The site on this DUF3368 domain-containing protein from an unclassified Synechococcus posed a mixed chemical problem. Methionine, leucine and phenylalanine lay among lysines, arginines and loop backbone, so a binder had to cover greasy surface while accommodating charges and hydrogen-bonding groups.

Target sequence: MPVMIDYDKLHGKLSMSKLLSIEPAPLRKLLKAGLRRGASPQELNVVIVDQFKWSPDSEEARRLLGHLKDIGWLVFEQERWKTHF

Starting minibinder, 92 residues: SLAAQEIRRGRALAAEVAKLLREERASERFLRRLARILQRFIRRVLRASDGSERGLQRLYQRFERDLNKLMRDMQKAAERQAAREEGLAANN

In silico complex, binder last:
């Protein structure tokens, strides 16, 4: 089953309640990977491949990460992707 | 009652946050802080004399802000621990 992202629902400020309820499950796992100490690019690529079944270089992956960065839910700091509340 | 509903809602959210903290292997101090945040929320809901929908909504929003700060503080603590571990690895 291909992973489909409803980008219209990815807006506003992130909260714990939104993170814990967001669809689909692969997106929740991606955002969880950025918790605590964050995720290196390599760690995030593993999540993309394992959960989304996308190449890390795919247009789908670039679009999603770009969107999450644009809305402020992911930030890149100190060589790690971090989920930002 | 609206108050009982909000308490159930808060307990459910706290349970999910607790599950997440355990999955991320957060220090036990964060789980204890979560419990205090939940207890404070419950007390505030019970003290709300009229239990108006707007008043309960404000209390729930305060509770969510407290949970978000807890998660930010956990992230900062994890960053400090990672830096310490890198220093130890560099010395070995």

All structures and binding outcomes here were computed, and none was checked by experiment. Each variant was compared with its parent, the best design up to that point.

## Variant 1: position 60

Y to F at position 60 altered a helix 3 residue with no steady target contact. The change was predicted to be neutral and was not kept. Phenylalanine also stayed clear of the target, suggesting that the hydroxyl had no interface role.

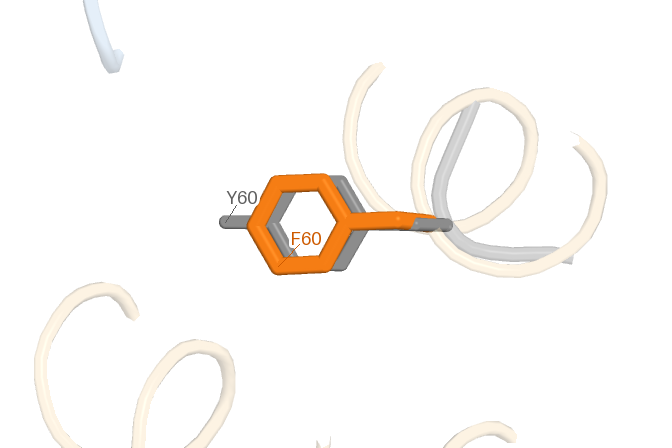
Y to F at position 60, old side chain gray and new orange, with no target residue (blue in other close-ups) near enough to draw. Only one of the repeated predictions is pictured each time, with dashes for its possible hydrogen bonds; a bond that most other predictions lack is treated as absent in the text.

## Variant 2: position 68

N to Y at position 68 replaced a helix 3 asparagine that lay against target S15 and hydrogen-bonded to the backbone of target M16. The variant was predicted to bind worse and was dropped. It could not be placed reliably on the target; the ring may have been too large for this close polar contact.

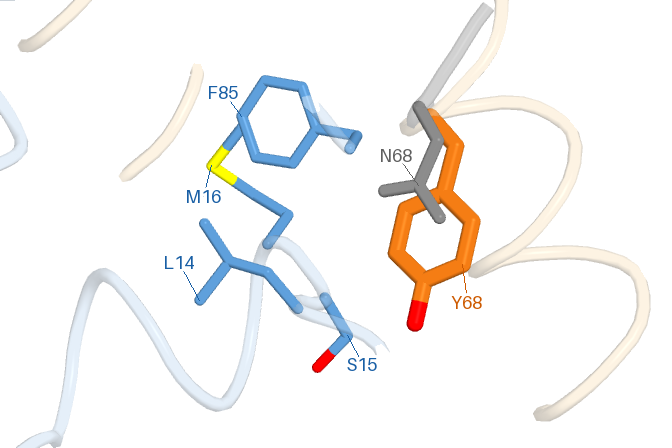
N to Y at position 68, with target L14, S15, M16 and F85.

## Variant 3: position 24

E to L at position 24 replaced a helix 1 glutamate that rested on target R36 and bonded to it through the binder backbone. This was predicted to strengthen binding greatly, and the variant became the parent.

Leucine kept the backbone bond and packed against target L35. Binder N68, M71 and Q75 gained contacts with target F85, L35 and K82, respectively, although Q75 lost its bond to the target T83 backbone. A nonpolar side chain probably suited the surface around target L35 better than a carboxylate, which is costly to bury.

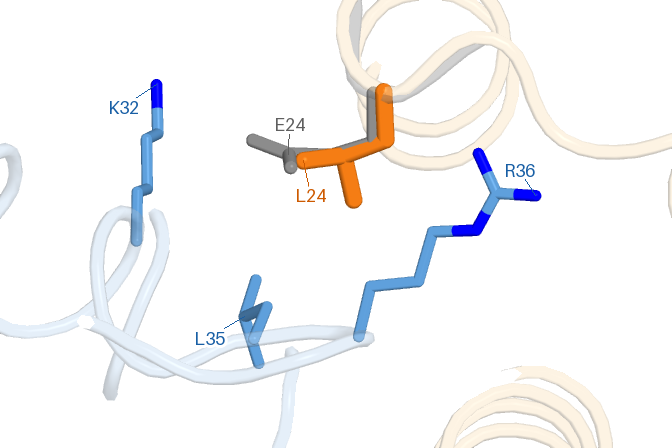
E to L at position 24, with target K32, L35 and R36.

## Variant 4: position 27

S to P at position 27 changed a loop residue that made no lasting target contact. Predicted to be beneficial, it was carried forward. Proline only grazed target R36, but binder L24 now packed against that arginine too. Because proline restricts the backbone, it may have steadied the loop in a useful shape.

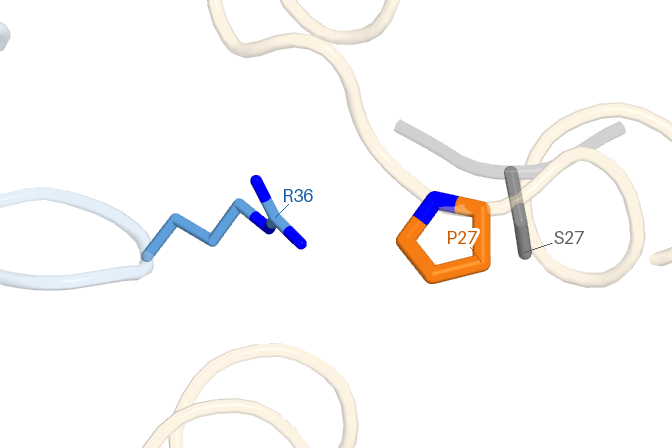
S to P at position 27, beside target R36.

## Variant 5: positions 25 and 74

R to G at position 25 came with M to F at position 74. The loop arginine had bonded through its backbone to target R36, which the helix 3 methionine also touched. The pair was predicted to be neutral, and the parent stood.

F74 maintained the packing, while binder positions 24 and 25 lost their bonds to target R36. Among other shifts, binder Q75 regained its bond to target T83, so gains and losses may have balanced.

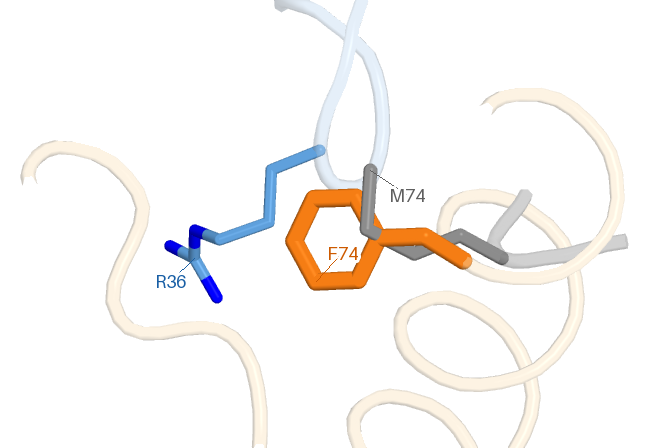
M to F at position 74, beside target R36.

## Variant 6: positions 20 and 79

L to R at position 20 was paired with E to R at position 79. The helix 1 leucine had contacted target K32 and L35; the helix 3 glutamate had formed a salt bridge with target K82, close to target E77. Together the changes were predicted to destabilize the complex severely and were discarded.

No dependable binding arrangement emerged. Either arginine could have been repelled by a target lysine, but their effects were not separated.

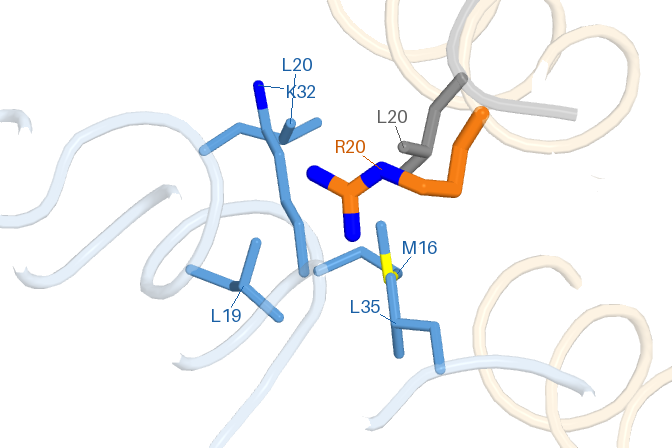
L to R at position 20, overlaid on the parent's pose, with target M16, L19, L20, K32 and L35.

## Variant 7: positions 25 and 26

The loop received R to Q at position 25 and A to Y at position 26. The arginine's backbone had bonded to target R36, which the alanine only brushed. This variant was predicted to bind far worse and was set aside.

Q25 kept the bond, and Y26 added packing and a hydrogen bond with target R36. However, binder L24 and M74 lost their packing there, and binder N68 left target F85. The ring may have displaced better contacts, though neither change was tested alone.

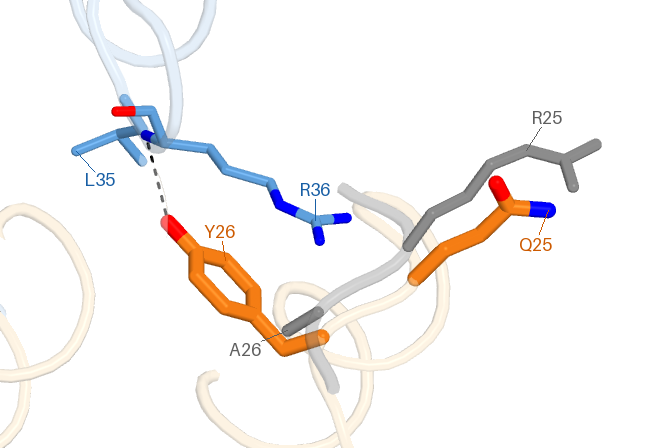
R to Q at position 25 and A to Y at position 26, with target L35 and R36.

## Variant 8: position 16

E to R at position 16 reversed the charge of a helix 1 residue that scarcely reached target L20. It was predicted to weaken binding and was not adopted. Arginine lay against target L20 and bonded to its backbone, while binder L24 lost its packing on target R36, possibly a poor exchange.

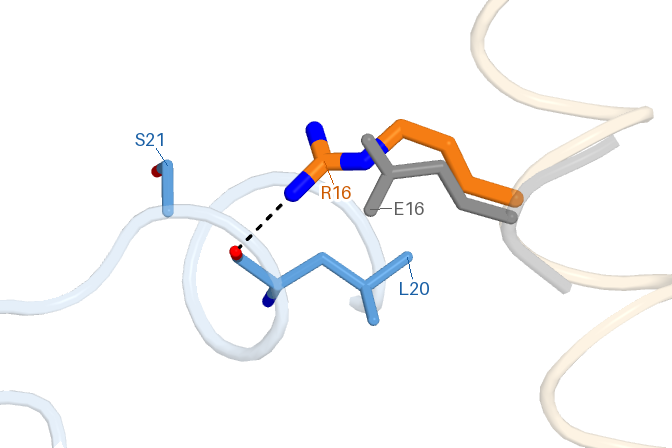
E to R at position 16, with target L20 and S21.

## Variant 9: position 27

P to L at position 27 replaced the loop proline that skimmed target R36. The change was predicted to be strongly deleterious, so proline stayed. The variant's placement on the target was uncertain, consistent with proline contributing loop shape more than nonpolar surface.

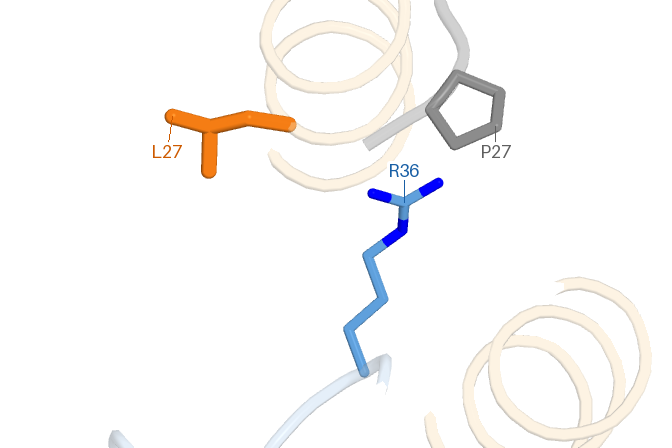
P to L at position 27, overlaid on the parent's pose, beside target R36.

## Variant 10: position 75

Q to W at position 75 enlarged a helix 3 residue that bonded to the target G34 backbone and leaned on target K82. Predicted to weaken binding sharply, it was rejected. Tryptophan contacted target R36 and K82, but binder L24 and N68 lost packing on target R36 and S15, respectively. Its bulk may have shifted the binder.

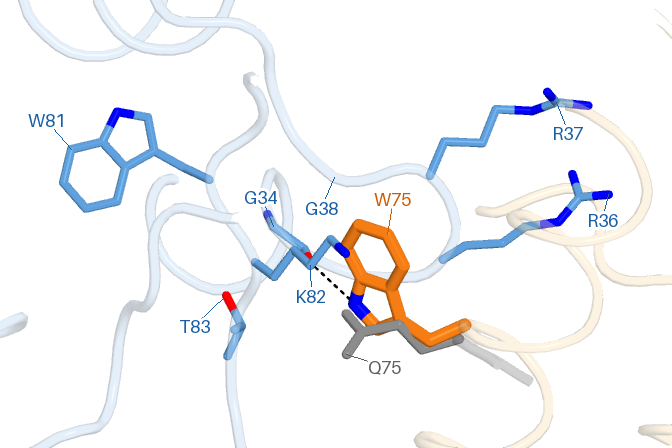
Q to W at position 75, with target residues including G34, R36, K82 and T83.

## Variant 11: position 75

Q to Y at position 75 replaced the same glutamine, between target G34 and K82. The variant was predicted to bind much worse, leaving the parent in place. Yet tyrosine bonded to the backbones of target G34, L35 and T83 and packed widely around them. The contacts did not explain the result.

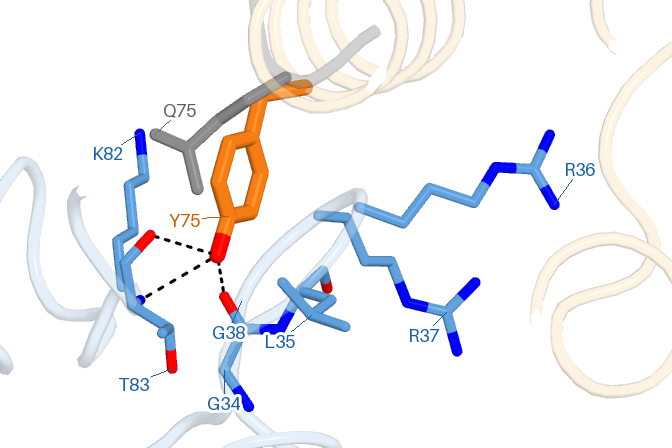
Q to Y at position 75, with target residues including G34, L35, R36, K82 and T83.

## Variant 12: position 72

R to I at position 72 changed a helix 3 residue in glancing contact with target F85. Binding was predicted to be essentially unchanged, and arginine was retained. Isoleucine did settle against the ring, so this extra contact apparently offered little net gain.

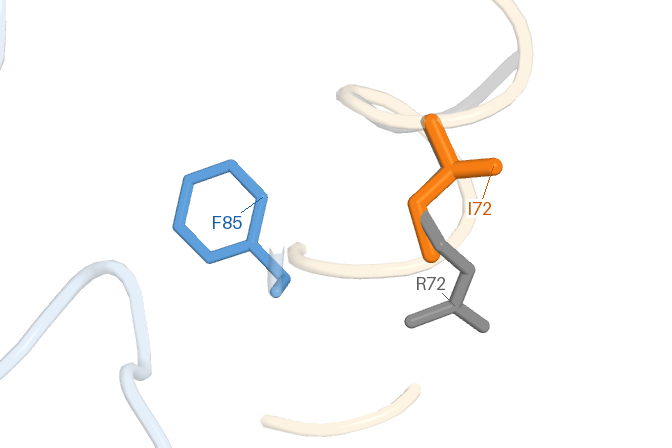
R to I at position 72, beside target F85.

## Variant 13: position 81

Q to Y at position 81 altered a helix 3 residue that just reached target R36. The change was predicted to be neutral and went no further. Tyrosine found no steady partner, suggesting a position at the fringe of the interface.

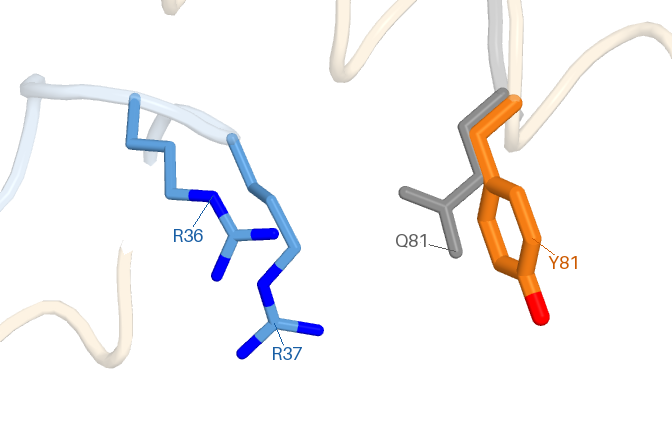
Q to Y at position 81, with target R36 and R37.

## Variant 14: positions 24 and 72

L to A at position 24 accompanied R to F at position 72. The leucine had covered target L35 and R36, with a backbone bond to the latter; the arginine had grazed target F85. The combination was predicted to be highly deleterious and was dropped.

Alanine held on to target R36 but lost L35, and F72 only brushed target H84. Packing on target S17, K82 and F85 also diminished. Given variant 3, shortening the leucine was the likelier cause, though it was not isolated.

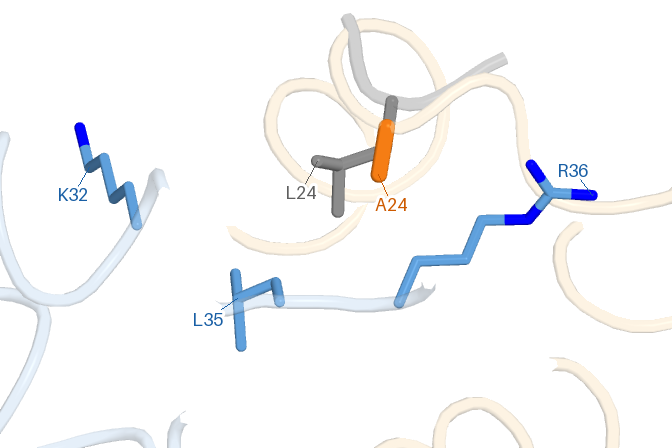
L to A at position 24, with target K32, L35 and R36.

## Variant 15: position 67

L to M at position 67 replaced a helix 3 leucine in light contact with target M16. With the change predicted to be neutral, the parent remained. Methionine made no persistent contact, and there was probably little to lose.

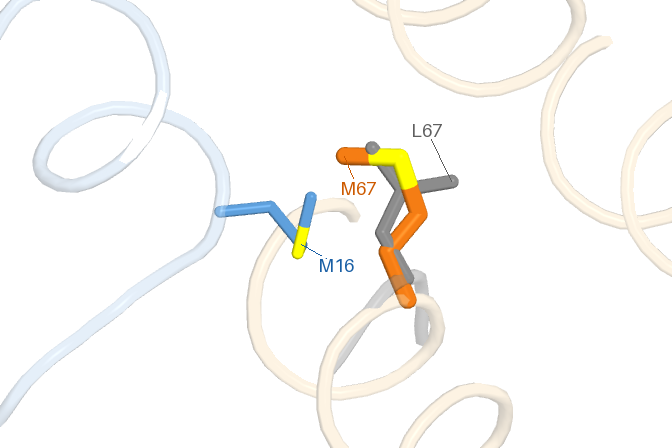
L to M at position 67, beside target M16.

## Variant 16: positions 67 and 68

L to I at position 67 was combined with N to D at position 68. The leucine had brushed target M16, while the asparagine had bonded to that residue's backbone and touched target S15 and F85. The pair was predicted to stabilize the complex, and both changes were kept.

Isoleucine packed against target M16, and aspartate preserved the bond and the target S15 contact. Binder R72 took over packing on target F85 and Q75 bonded to the target T83 backbone, while binder L13 left target S17. Closer nonpolar fit or a carboxylate accepting a backbone hydrogen bond could have helped; neither change could be credited alone.

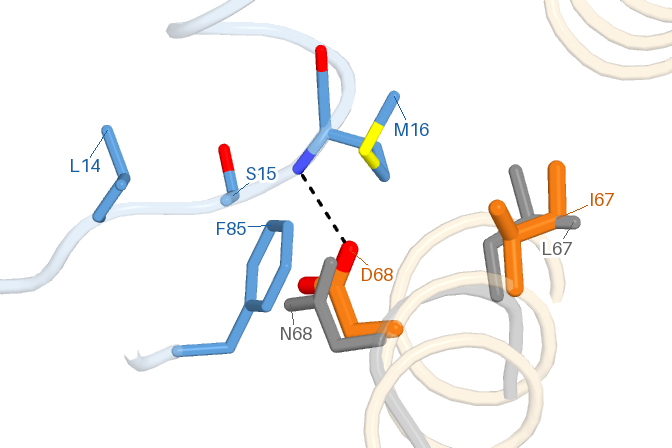
L to I at position 67 and N to D at position 68, with target L14, S15, M16 and F85.

## Variant 17: position 75

Q to D at position 75 shortened the side chain that touched target K82 and bonded to the target T83 backbone. This was predicted to weaken binding and was not retained. Aspartate bonded to the target R36 backbone instead, and binder L24, M71 and A78 lost packing on target R36, L35 and R37, respectively. Like the aromatic replacements, it probably fitted this space less well than glutamine.

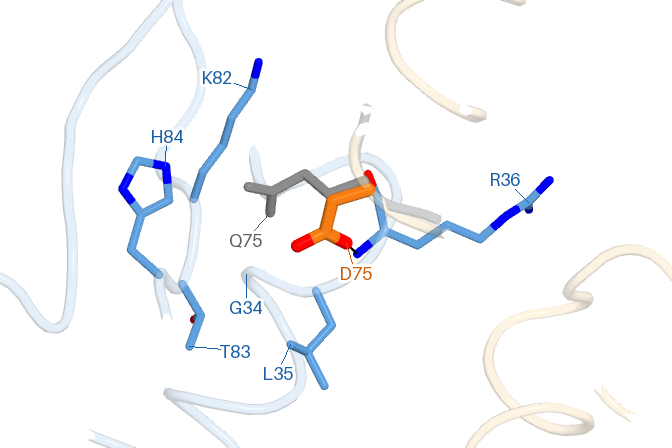
Q to D at position 75, with target residues including L35, R36, K82 and T83.

## The best design and its lessons

Variant 16 was the best overall: SLAAQEIRRGRALAAEVAKLLRELRAPERFLRRLARILQRFIRRVLRASDGSERGLQRLYQRFERDIDKLMRDMQKAAERQAAREEGLAANN

It carried E to L at position 24, S to P at position 27, L to I at position 67 and N to D at position 68. It was predicted to bind far better than the start, with a confidently modelled interface.

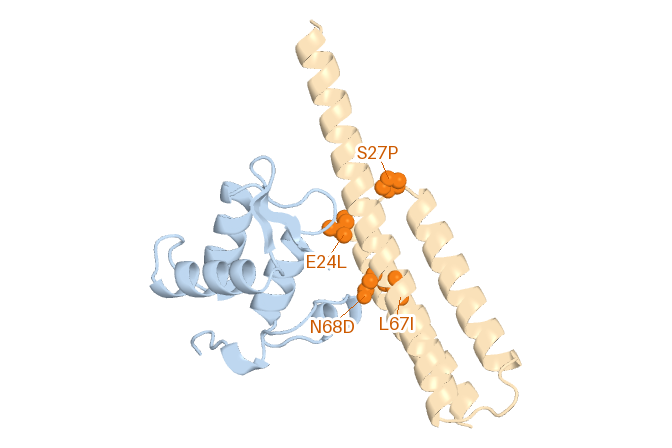
The final complex, target pale blue and binder pale orange, with side chains that differ from the start as orange spheres.

The predictions favored nonpolar side chains over target M16 and L35, supplied by binder L20, L24, I67 and M71, with the clearest evidence for leucine at 24. Binder M74 and A78 covered target R36, and proline was preferred at loop position 27.

Around that core, they favored modestly sized polar residues facing the target backbone: glutamine at binder position 75, and aspartate at 68 when paired with I67. Binder E64 and E79 met target S17 and K82, though neither was tested alone. The single changes at binder positions 60, 67, 72 and 81 made little difference.

The predictions disfavored tyrosine at 68, aromatics or aspartate at 75, arginine at 16 and leucine at 27, along with the binder pairs R20 with R79, Q25 with Y26, and A24 with F72. Extra contacts alone did not ensure better predicted binding, and every beneficial variant preserved the binder's packing against target L35 and R36.